Designing a nanobody against a Vagococcus SseB domain protein

The target is the SseB protein N-terminal domain-containing protein from Vagococcus, possibly just one domain of it: MFKELETELKTAEPKDFLTLLKEKEISDYKGYLLFNLTNIESNFYQNLEFLKDDDIWLQEELKDYAIVAQTIDNDYVLATDTSVLVIPYSLNKKDSEFFELSSIDFFIQLEEKNLNSNILAS

The starting nanobody, numbered sequentially along its chain like the target, is: QVQLVESGGGLVQPGRSLRLSCAASGYILRNYGTAWYRQAPGKQRELVASILGPFPPEYADSVKGRFTISRDNGKNTVYLQMNSLKPEDTAVYYCNVGNGRYWGQGTQVTVSS

The two are predicted to dock like this:
Amino acid sequence: MFKELETELKTAEPKDFLTLLKEKEISDYKGYLLFNLTNIESNFYQNLEFLKDDDIWLQEELKDYAIVAQTIDNDYVLATDTSVLVIPYSLNKKDSEFFELSSIDFFIQLEEKNLNSNILAS
Amino acid sequence: QVQLVESGGGLVQPGRSLRLSCAASGYILRNYGTAWYRQAPGKQRELVASILGPFPPEYADSVKGRFTISRDNGKNTVYLQMNSLKPEDTAVYYCNVGNGRYWGQGTQVTVSS
């Protein structure tokens, strides 16, 4: 699925990835990863503020990241044009995972089971 | 297979410094979270310091300003510089890599007069 989408992407920007998924009417991957959810950003940042403590991400630390997916377990996938940050539902920094990949390359590797993640199922 | 080798522990007097090293093989550190934990006898294991990708390091309050975590991606090694050591820092120190997945065997640090 994601490998076929790669040839249609104009840039590595997360917004272009999400726009392409919406144009193709792809709302999920295997019912596990959910894309383009309504209110995802407001819900995510409200949760950060509600759970705020030393172990939780601050909104300013994530200012360059866009939310590209949420799992059915309420884990989050955030991205820049060059990186992906996987944040578990607990929102703890120390449990989060970082990958030097674009969104499309990240999801291709996940689909091909080449991704080493303790948070995401593949 | 992933292997982690900690080194640099020892017996030192209060106020002195130590540098712990954690060399990883079979794993690439720069892409994942790395951390140092410690466990004193009879106590629970506690986080000391951590690095996640390009983000600033995080530290336990008890070590802020005295300890520094760093990573050398070229050597695939994580370090913990421990300055102004106190008796309360006495513990086995463990490195943890792979976004929490892999643990070293630990290195003993003893701070005693």
């Amino acid at each position: 699925m994601f490998k076929e989408l790669e040839t249609e992407l104009k840039t590595a920007e997360p917004k272009d990835f999400l726009t392409l998924l919406k144009e193709k009417e792809i709302s999920d991957y295997k019912g596990y990863l959910l894309f383009n959810l309504t209110n995802i950003e407001s819900n995510f940042y409200q949760n950060l503020e509600f759970l705020k403590d030393d172990d939780i991400w601050l909104q300013e630390e994530l200012k360059d990241y866009a939310i590209v997916a949420q799992t059915i377990d309420n884990d989050y996938v955030l991205a820049t044009d060059t990186s992906v940050l996987v944040i578990p539902y607990s929102l703890n920094k120390k449990d989060s995972e970082f990958f030097e990949l674009s969104s499309i390359d990240f999801f291709i590797q996940l689909e091909e089971k080449n991704l080493n993640s303790n948070i995401l199922a593949s | 297979q992933v292997q982690l080798v900690e080194s640099g522990g020892g017996l030192v007097q209060p106020g002195r410094s130590l540098r712990l090293s954690c060399a990883a093989s079979g794993y690439i550190l720069r892409n994942y979270g790395t951390a140092w934990y410690r466990q004193a006898p009879g106590k629970q294991r506690e986080l000391v310091a951590s690095i996640l990708g390009p983000f600033p390091p995080e530290y336990a309050d008890s070590v802020k300003g005295r300890f520094t975590i760093s990573r050398d991606n070229g050597k695939n090694t994580v370090y913990l510089q421990m300055n102004s050591l106190k008796p309360e820092d006495t513990a086995v120190y463990y490195c943890n890599v792979g976004n929490g997945r892999y643990w070293g065997q630990g290195t003993q640090v003893t701070v005693s007069s």

All structures and changes in binding described here are predictions from a computational model, not experimental observations.

1. What do Arg30Ile in the nanobody's CDR1 and Leu52Phe in its CDR2 do together? They are expected to enhance affinity greatly. Arg30 forms a salt bridge with target Glu100, whereas Ile30 rests against both Glu100 and Phe98. Phe52 keeps the leucine's contacts with target Trp57, Ser96, Glu97 and Phe98 and also reaches Leu85, so the larger ring may fill this partly hydrophobic patch better. Elsewhere, binder Tyr27 and Asn31 gain hydrogen bonds to target Asn118 and the Phe98 backbone, respectively, and binder Asn99 meets target Lys94. Binder Tyr32 stops packing against target Asn116, and binder Gly98 loses its backbone hydrogen bond to Asn118. The credit cannot be divided between the mutations, and both enter the working design.

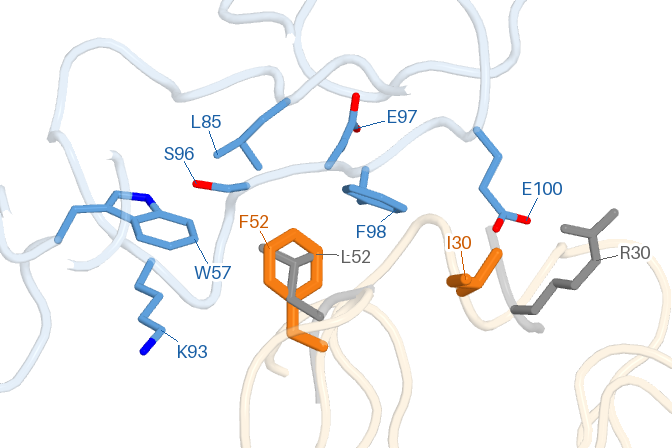
Leu52Phe and Arg30Ile near target Trp57, Leu85, Phe98 and Glu100, with old side chains in gray, new ones in orange and target residues in blue. Each close-up shows one of several predicted models, with close polar atoms joined by dashes; the text follows the consensus of the predictions, so the two can differ.

2. How does a mutant with Tyr27His in CDR1 and Phe55Met in CDR2 compare? It is strongly disfavored by the calculation. In the working design, Tyr27 hydrogen-bonds to target Asn118, and Phe55 lies against target Trp57, Tyr65 and Leu85. The mutant has no reliable placement on the target, so its contacts are unknown. A flexible methionine may be a poor substitute for a flat ring among aromatic neighbors, although the histidine could also contribute. Neither mutation is kept.

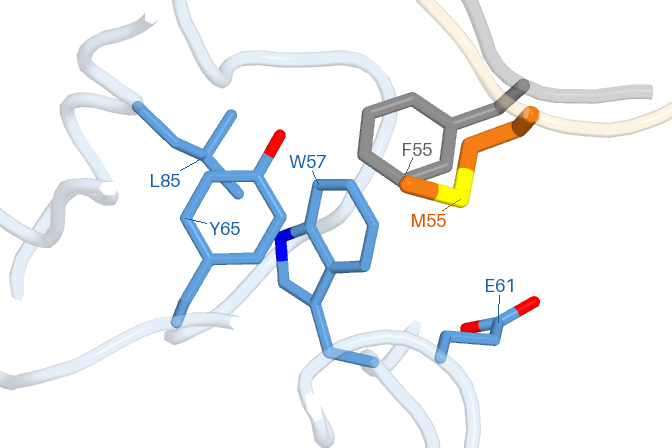
Phe55Met with target Trp57, Glu61, Tyr65 and Leu85.

3. What follows from pairing Tyr27Thr with Asn31Ile, both in CDR1? Predicted affinity stays about the same. Thr27 gives up the hydrogen bond to target Asn118 and finds no lasting partner. Ile31 retains the backbone-to-backbone hydrogen bond with target Phe98 and the contact with Phe99, and it adds packing against Glu97. Having no amide, however, it cannot make the asparagine's side-chain hydrogen bond to the Phe98 backbone. The mutations could each be neutral or could offset one another, and the working design is unchanged.

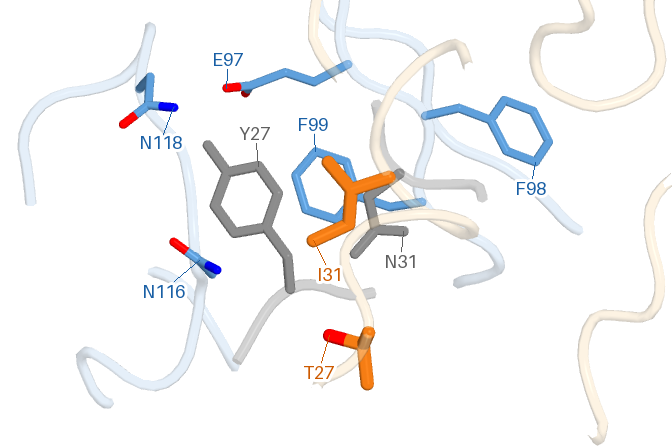
Asn31Ile and Tyr27Thr with target Glu97, Phe98, Phe99, Asn116 and Asn118.

4. What happens when Ile30Arg restores the original CDR1 residue and Glu58Asn alters CDR2? This mutant is expected to be a much weaker binder. It replaces the isoleucine that sits against target Phe98 and Glu100, and it removes the charge that pairs with target Lys93. The model cannot settle on a bound arrangement, so there is no telling whether Arg30 recovers its old salt bridge. Either substitution may be costly, and both are dropped.

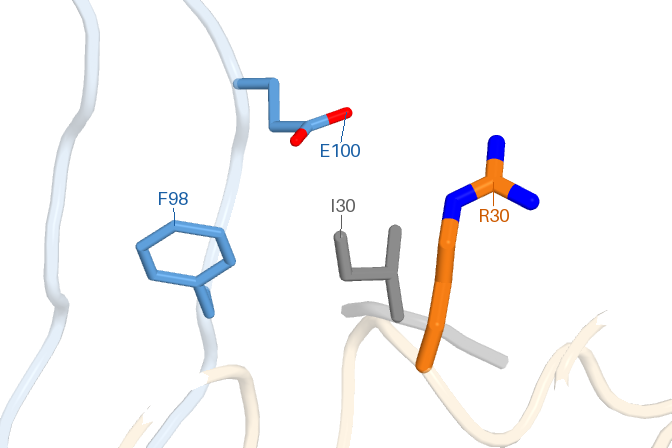
Ile30Arg with target Phe98 and Glu100.

5. Does Pro56Lys in CDR2 make a difference? The calculation neither favors nor disfavors it. Neither the proline nor the lysine is in steady contact with the target, even though the neighboring Phe55 is part of the interface. Trading a rigid ring for a long, charged chain probably matters little because the side chain has nothing to engage. Pro56 stays.

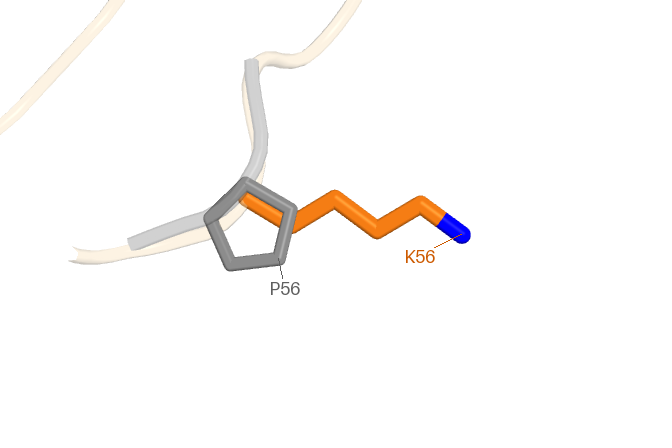
Pro56Lys, with no target residue near enough to be drawn.

6. What is the effect of two serines, Ile30Ser in CDR1 and Arg101Ser in CDR3? The pair is expected to reduce affinity. Ser30 only grazes target Phe98, where the isoleucine covers both Phe98 and Glu100, and Ser101 loses the arginine's packing against target Asn118. Binder Tyr27 also loses its hydrogen bond to Asn118, while binder Tyr32 gains one to target Glu97. Both serines appear too short to replace the lost packing, though their separate costs are unknown. The working design keeps Ile30 and Arg101.

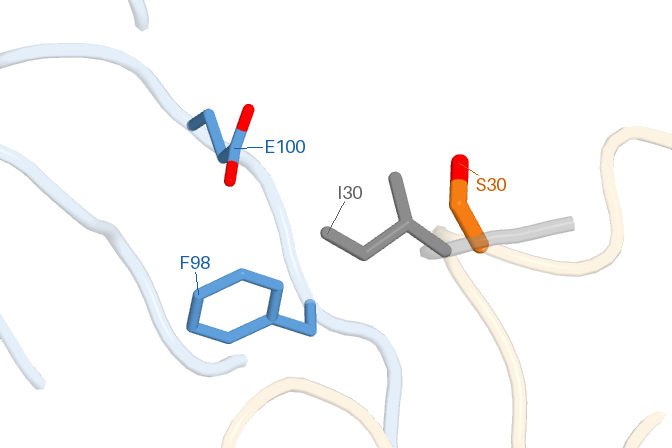
Ile30Ser with target Phe98 and Glu100.

7. What does Tyr27Thr do by itself? It is favored by the calculation and joins the working design. The contacts do not explain this, since the tyrosine's hydrogen bond to target Asn118 disappears and the threonine makes no steady contact in its place. That bond is evidently dispensable. Because the same mutation gives no net gain alongside Asn31Ile in mutant 3, the isoleucine probably cancels the benefit there, perhaps by removing the amide that bonds to the target backbone.

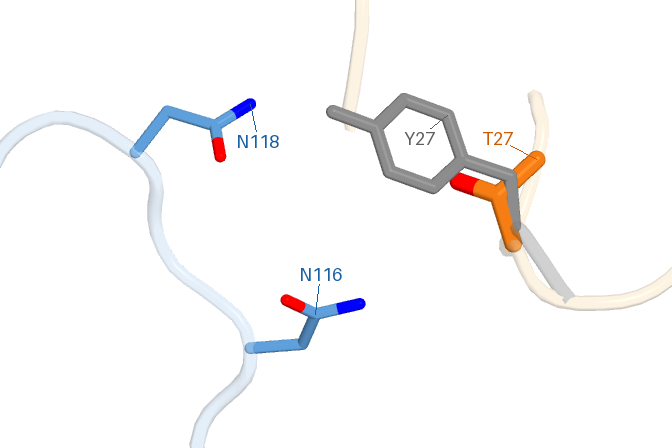
Tyr27Thr with target Asn116 and Asn118.

8. How does the nanobody respond to Phe55Gln in CDR2? A weaker binder is expected. Phenylalanine touches target Trp57, Tyr65 and Leu85, but glutamine holds on to Trp57 alone. Its narrow, polar side chain seems poorly suited to a patch of aromatic and aliphatic groups, where a broad nonpolar ring can lie against several neighbors at once. Phe55 is retained.

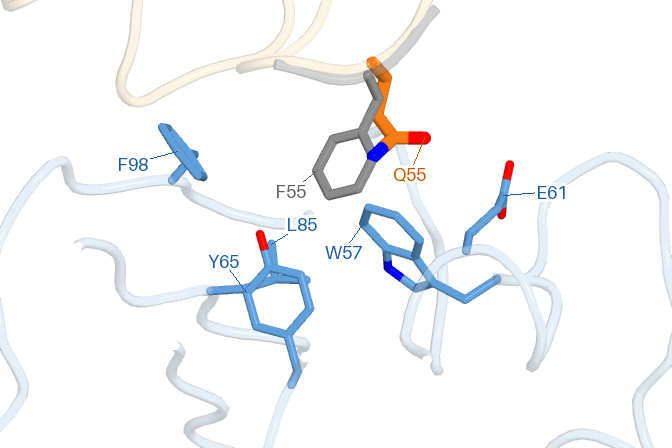
Phe55Gln with target Trp57, Glu61, Tyr65, Leu85 and Phe98.

9. And what about Phe55Gly at the same position? The calculation disfavors it heavily. Glycine has no side chain to offer target Trp57, Tyr65 or Leu85, and the model finds no convincing complex. The larger penalty compared with glutamine suggests that even partial coverage of this patch is worth something, although glycine may also loosen the loop. The mutation is discarded.

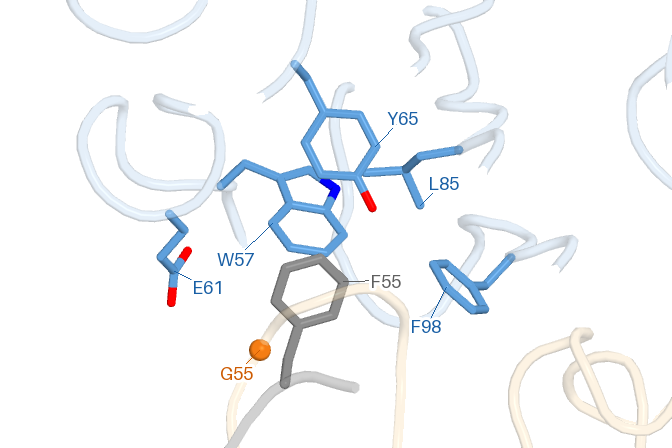
Phe55Gly with target Trp57, Glu61, Tyr65, Leu85 and Phe98.

10. What comes of combining Tyr32Glu in CDR1 with Phe52Tyr in CDR2? Affinity is expected to fall sharply. In the working design, Tyr32 packs against target Glu97 and hydrogen-bonds to the backbone of Asn116, while Phe52 nestles among target Trp57, Leu85, Ser96, Glu97 and Phe98. The mutant's binding position is uncertain. A glutamate could be repelled by Glu97, and the added hydroxyl at 52 could crowd a close fit, but this pair cannot distinguish those explanations. Neither mutation goes forward.

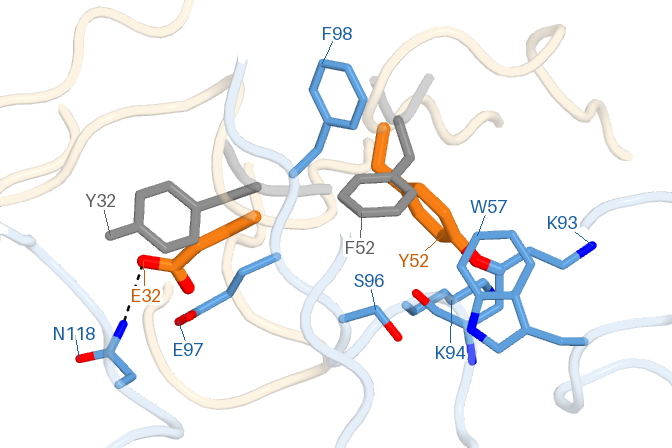
Phe52Tyr and Tyr32Glu with target Trp57, Lys93, Lys94, Ser96, Glu97, Phe98 and Asn118.

11. How do Glu58Thr in CDR2 and Arg101Asn in CDR3 fare as a pair? Together they are expected to make a far weaker binder. Thr58 has no charge to sustain the salt bridge with target Lys93 and makes no steady contact, while Asn101 merely brushes target Asn118. Two unchanged binder residues also lose contacts, Ile30 with target Glu100 and Phe55 with target Leu85. This suggests that the disturbance spreads beyond the mutated sites. The working design stands.

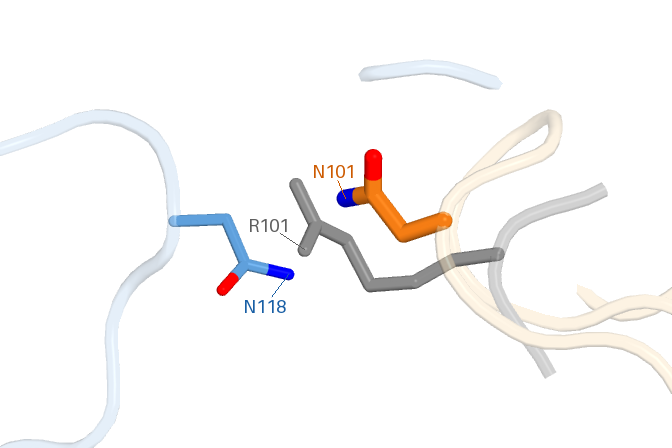
Arg101Asn with target Asn118.

12. What does the model make of Phe52Arg in CDR2? It is strongly disfavored by the calculation, and no dependable bound structure emerges. Arginine might seem a reasonable partner for target Glu97, but the phenylalanine it replaces also packs against Trp57, Leu85, Ser96 and Phe98. Placing a charged group in these largely nonpolar surroundings probably costs more than any attraction repays. Phe52 stays.

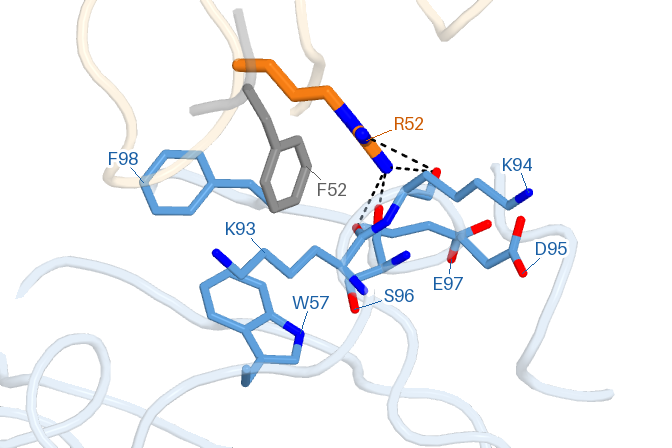
Phe52Arg with target Trp57, Lys93, Lys94, Asp95, Ser96, Glu97 and Phe98.

13. How does the uncharged substitution Phe52Asn compare with the working design? It is expected to reduce affinity greatly, and the nanobody again cannot be placed with confidence. Asparagine is short and polar, so it is unlikely to span the surface from target Trp57 and Leu85 to Phe98. Taken with the arginine result, this suggests that the site needs nonpolar bulk and that avoiding a charge is not enough. The mutation is set aside.

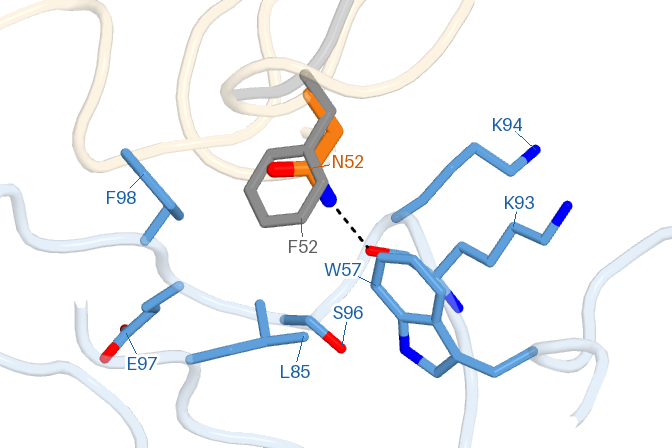
Phe52Asn with target Trp57, Leu85, Lys93, Lys94, Ser96, Glu97 and Phe98.

14. What results when Ile30Ser in CDR1 accompanies Glu58Asn in CDR2? The calculation disfavors this mutant. Ser30 makes only slight contact with target Phe98 and no longer packs against Glu100, and Asn58 loses the salt bridge to target Lys93 without finding another partner. The penalty is milder than in mutant 4, which pairs Asn58 with Arg30. That hints that arginine suits position 30 less well than serine, although the working designs also differ at position 27. Neither mutation is adopted.

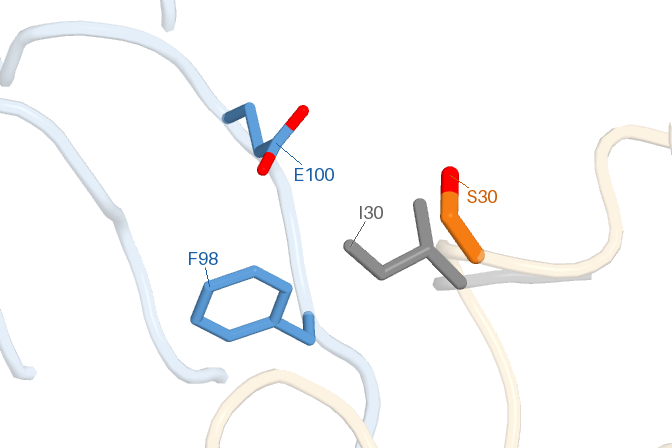
Ile30Ser with target Phe98 and Glu100.

15. What if both CDR2 phenylalanines change, through Phe52Tyr and Phe55Ser? A much weaker binder is expected, with no trustworthy structure for the complex. These two rings normally share target Trp57 and Leu85 as packing partners. Given the results for glutamine and glycine at 55, the small, polar serine could account for much of the loss. Tyrosine at 52 appears only alongside other mutations, so its own effect remains unresolved. Both phenylalanines are kept.

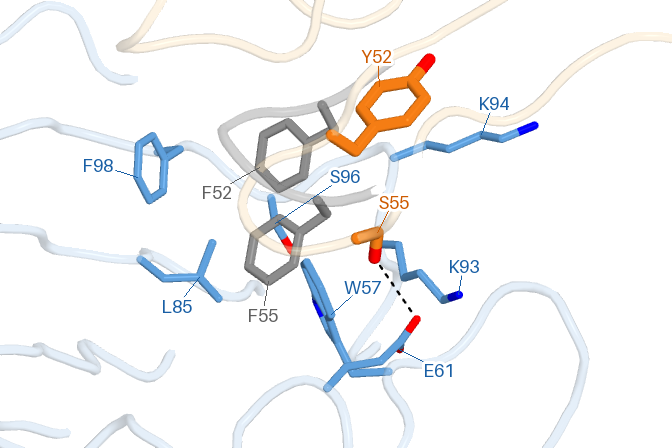
Phe52Tyr and Phe55Ser with target Trp57, Glu61, Leu85, Lys93, Lys94, Ser96 and Phe98.

16. What is the effect of Arg101Asn in CDR3 alone? It is expected to reduce affinity and is not retained. The long arginine packs against target Asn118, which the shorter asparagine hardly reaches. Binder Phe55 also loses contact with target Leu85, and binder Glu58 comes close to the similarly charged target Glu61. The loss is smaller than in mutant 11, implying that Glu58Thr adds a cost there, plausibly through the missing salt bridge to Lys93.

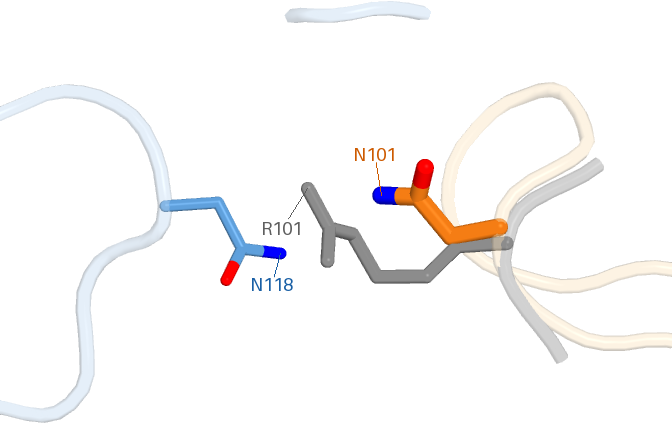
Arg101Asn with target Asn118.

17. Where do Ile30Thr in CDR1 and Phe52Met in CDR2 leave the design? The combination is heavily disfavored by the calculation, which yields no reliable binding arrangement. Both original side chains pack against target Phe98. Threonine keeps the branching of isoleucine but is smaller and more polar, while methionine is nonpolar but lacks a broad, rigid ring. Shape may therefore matter as well as hydrophobicity, though neither mutation can be blamed alone. Both are dropped.

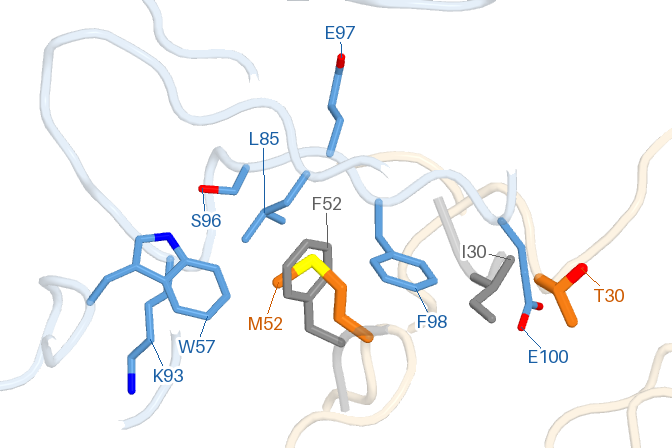
Phe52Met and Ile30Thr with target Trp57, Leu85, Lys93, Ser96, Glu97, Phe98 and Glu100.

18. What does Gly33Trp in CDR1 do? It is expected to enhance affinity greatly. Glycine scarcely meets target Ser96, whereas tryptophan packs against Lys94 in a target helix. A lysine offers a long hydrocarbon stem and a positive tip, either of which can interact well with an indole ring, so the gain probably comes from occupying previously unused space. It comes even though binder Glu58 moves near the negative charge of target Glu61. Trp33 enters the working design.

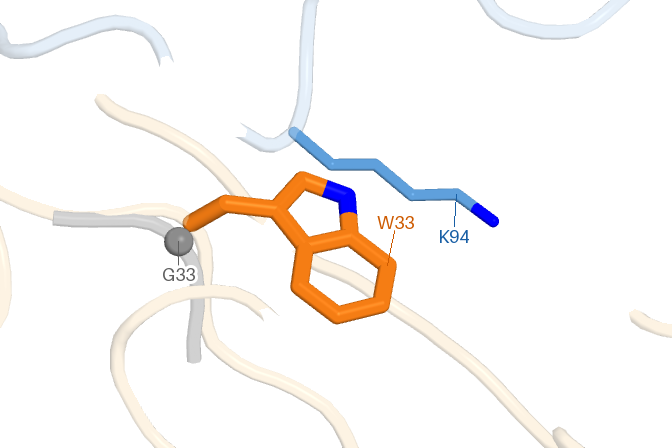
Gly33Trp with target Lys94.

The best design overall carries Tyr27Thr, Arg30Ile, Gly33Trp and Leu52Phe. It is expected to be a far stronger binder than the starting nanobody, and its interface is modelled with confidence. Its sequence is: QVQLVESGGGLVQPGRSLRLSCAASGTILINYWTAWYRQAPGKQRELVASIFGPFPPEYADSVKGRFTISRDNGKNTVYLQMNSLKPEDTAVYYCNVGNGRYWGQGTQVTVSS

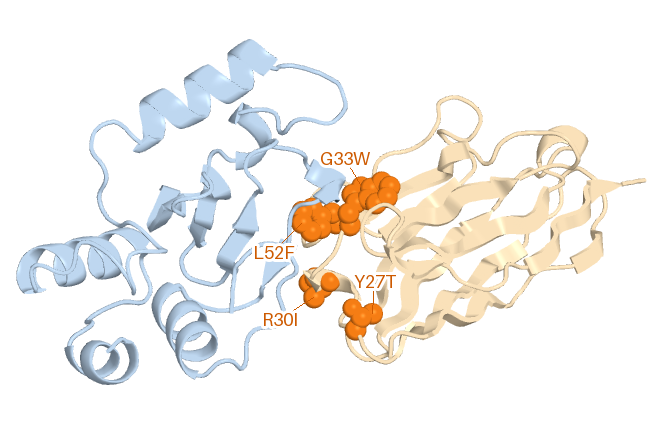
The whole final complex, with the target in pale blue, the binder in pale orange and the side chains that differ from the start as orange spheres.

Against this target, the predictions favor nonpolar coverage of the patch formed by Trp57, Tyr65, Leu85 and Phe98. Binder Phe52 and Phe55 supply most of it, with Pro54 and Ile30 also resting on target Phe98. Every mutant that replaces Phe52, Phe55 or Ile30 in the working design is disfavored, though those at 30 always include a second mutation. A large aromatic residue at binder position 33, against target Lys94, brings the largest predicted gain from a single mutation.

Around this core, the predictions support Asn31, whose backbone bonds to that of target Phe98, an acidic residue at 58 for target Lys93, and a long side chain such as Arg101 for target Asn118. Binder Tyr32 contacts target Glu97 and Asn116, and binder Asn99 contacts Lys94 and Asp95, but their individual worth is untested. Threonine is preferred to tyrosine at 27 despite making no steady contact, and position 56 tolerates lysine. The changes to avoid are small, polar or charged replacements at 52 and 55, shortening the side chain at 101, and probably removing the charge at 58.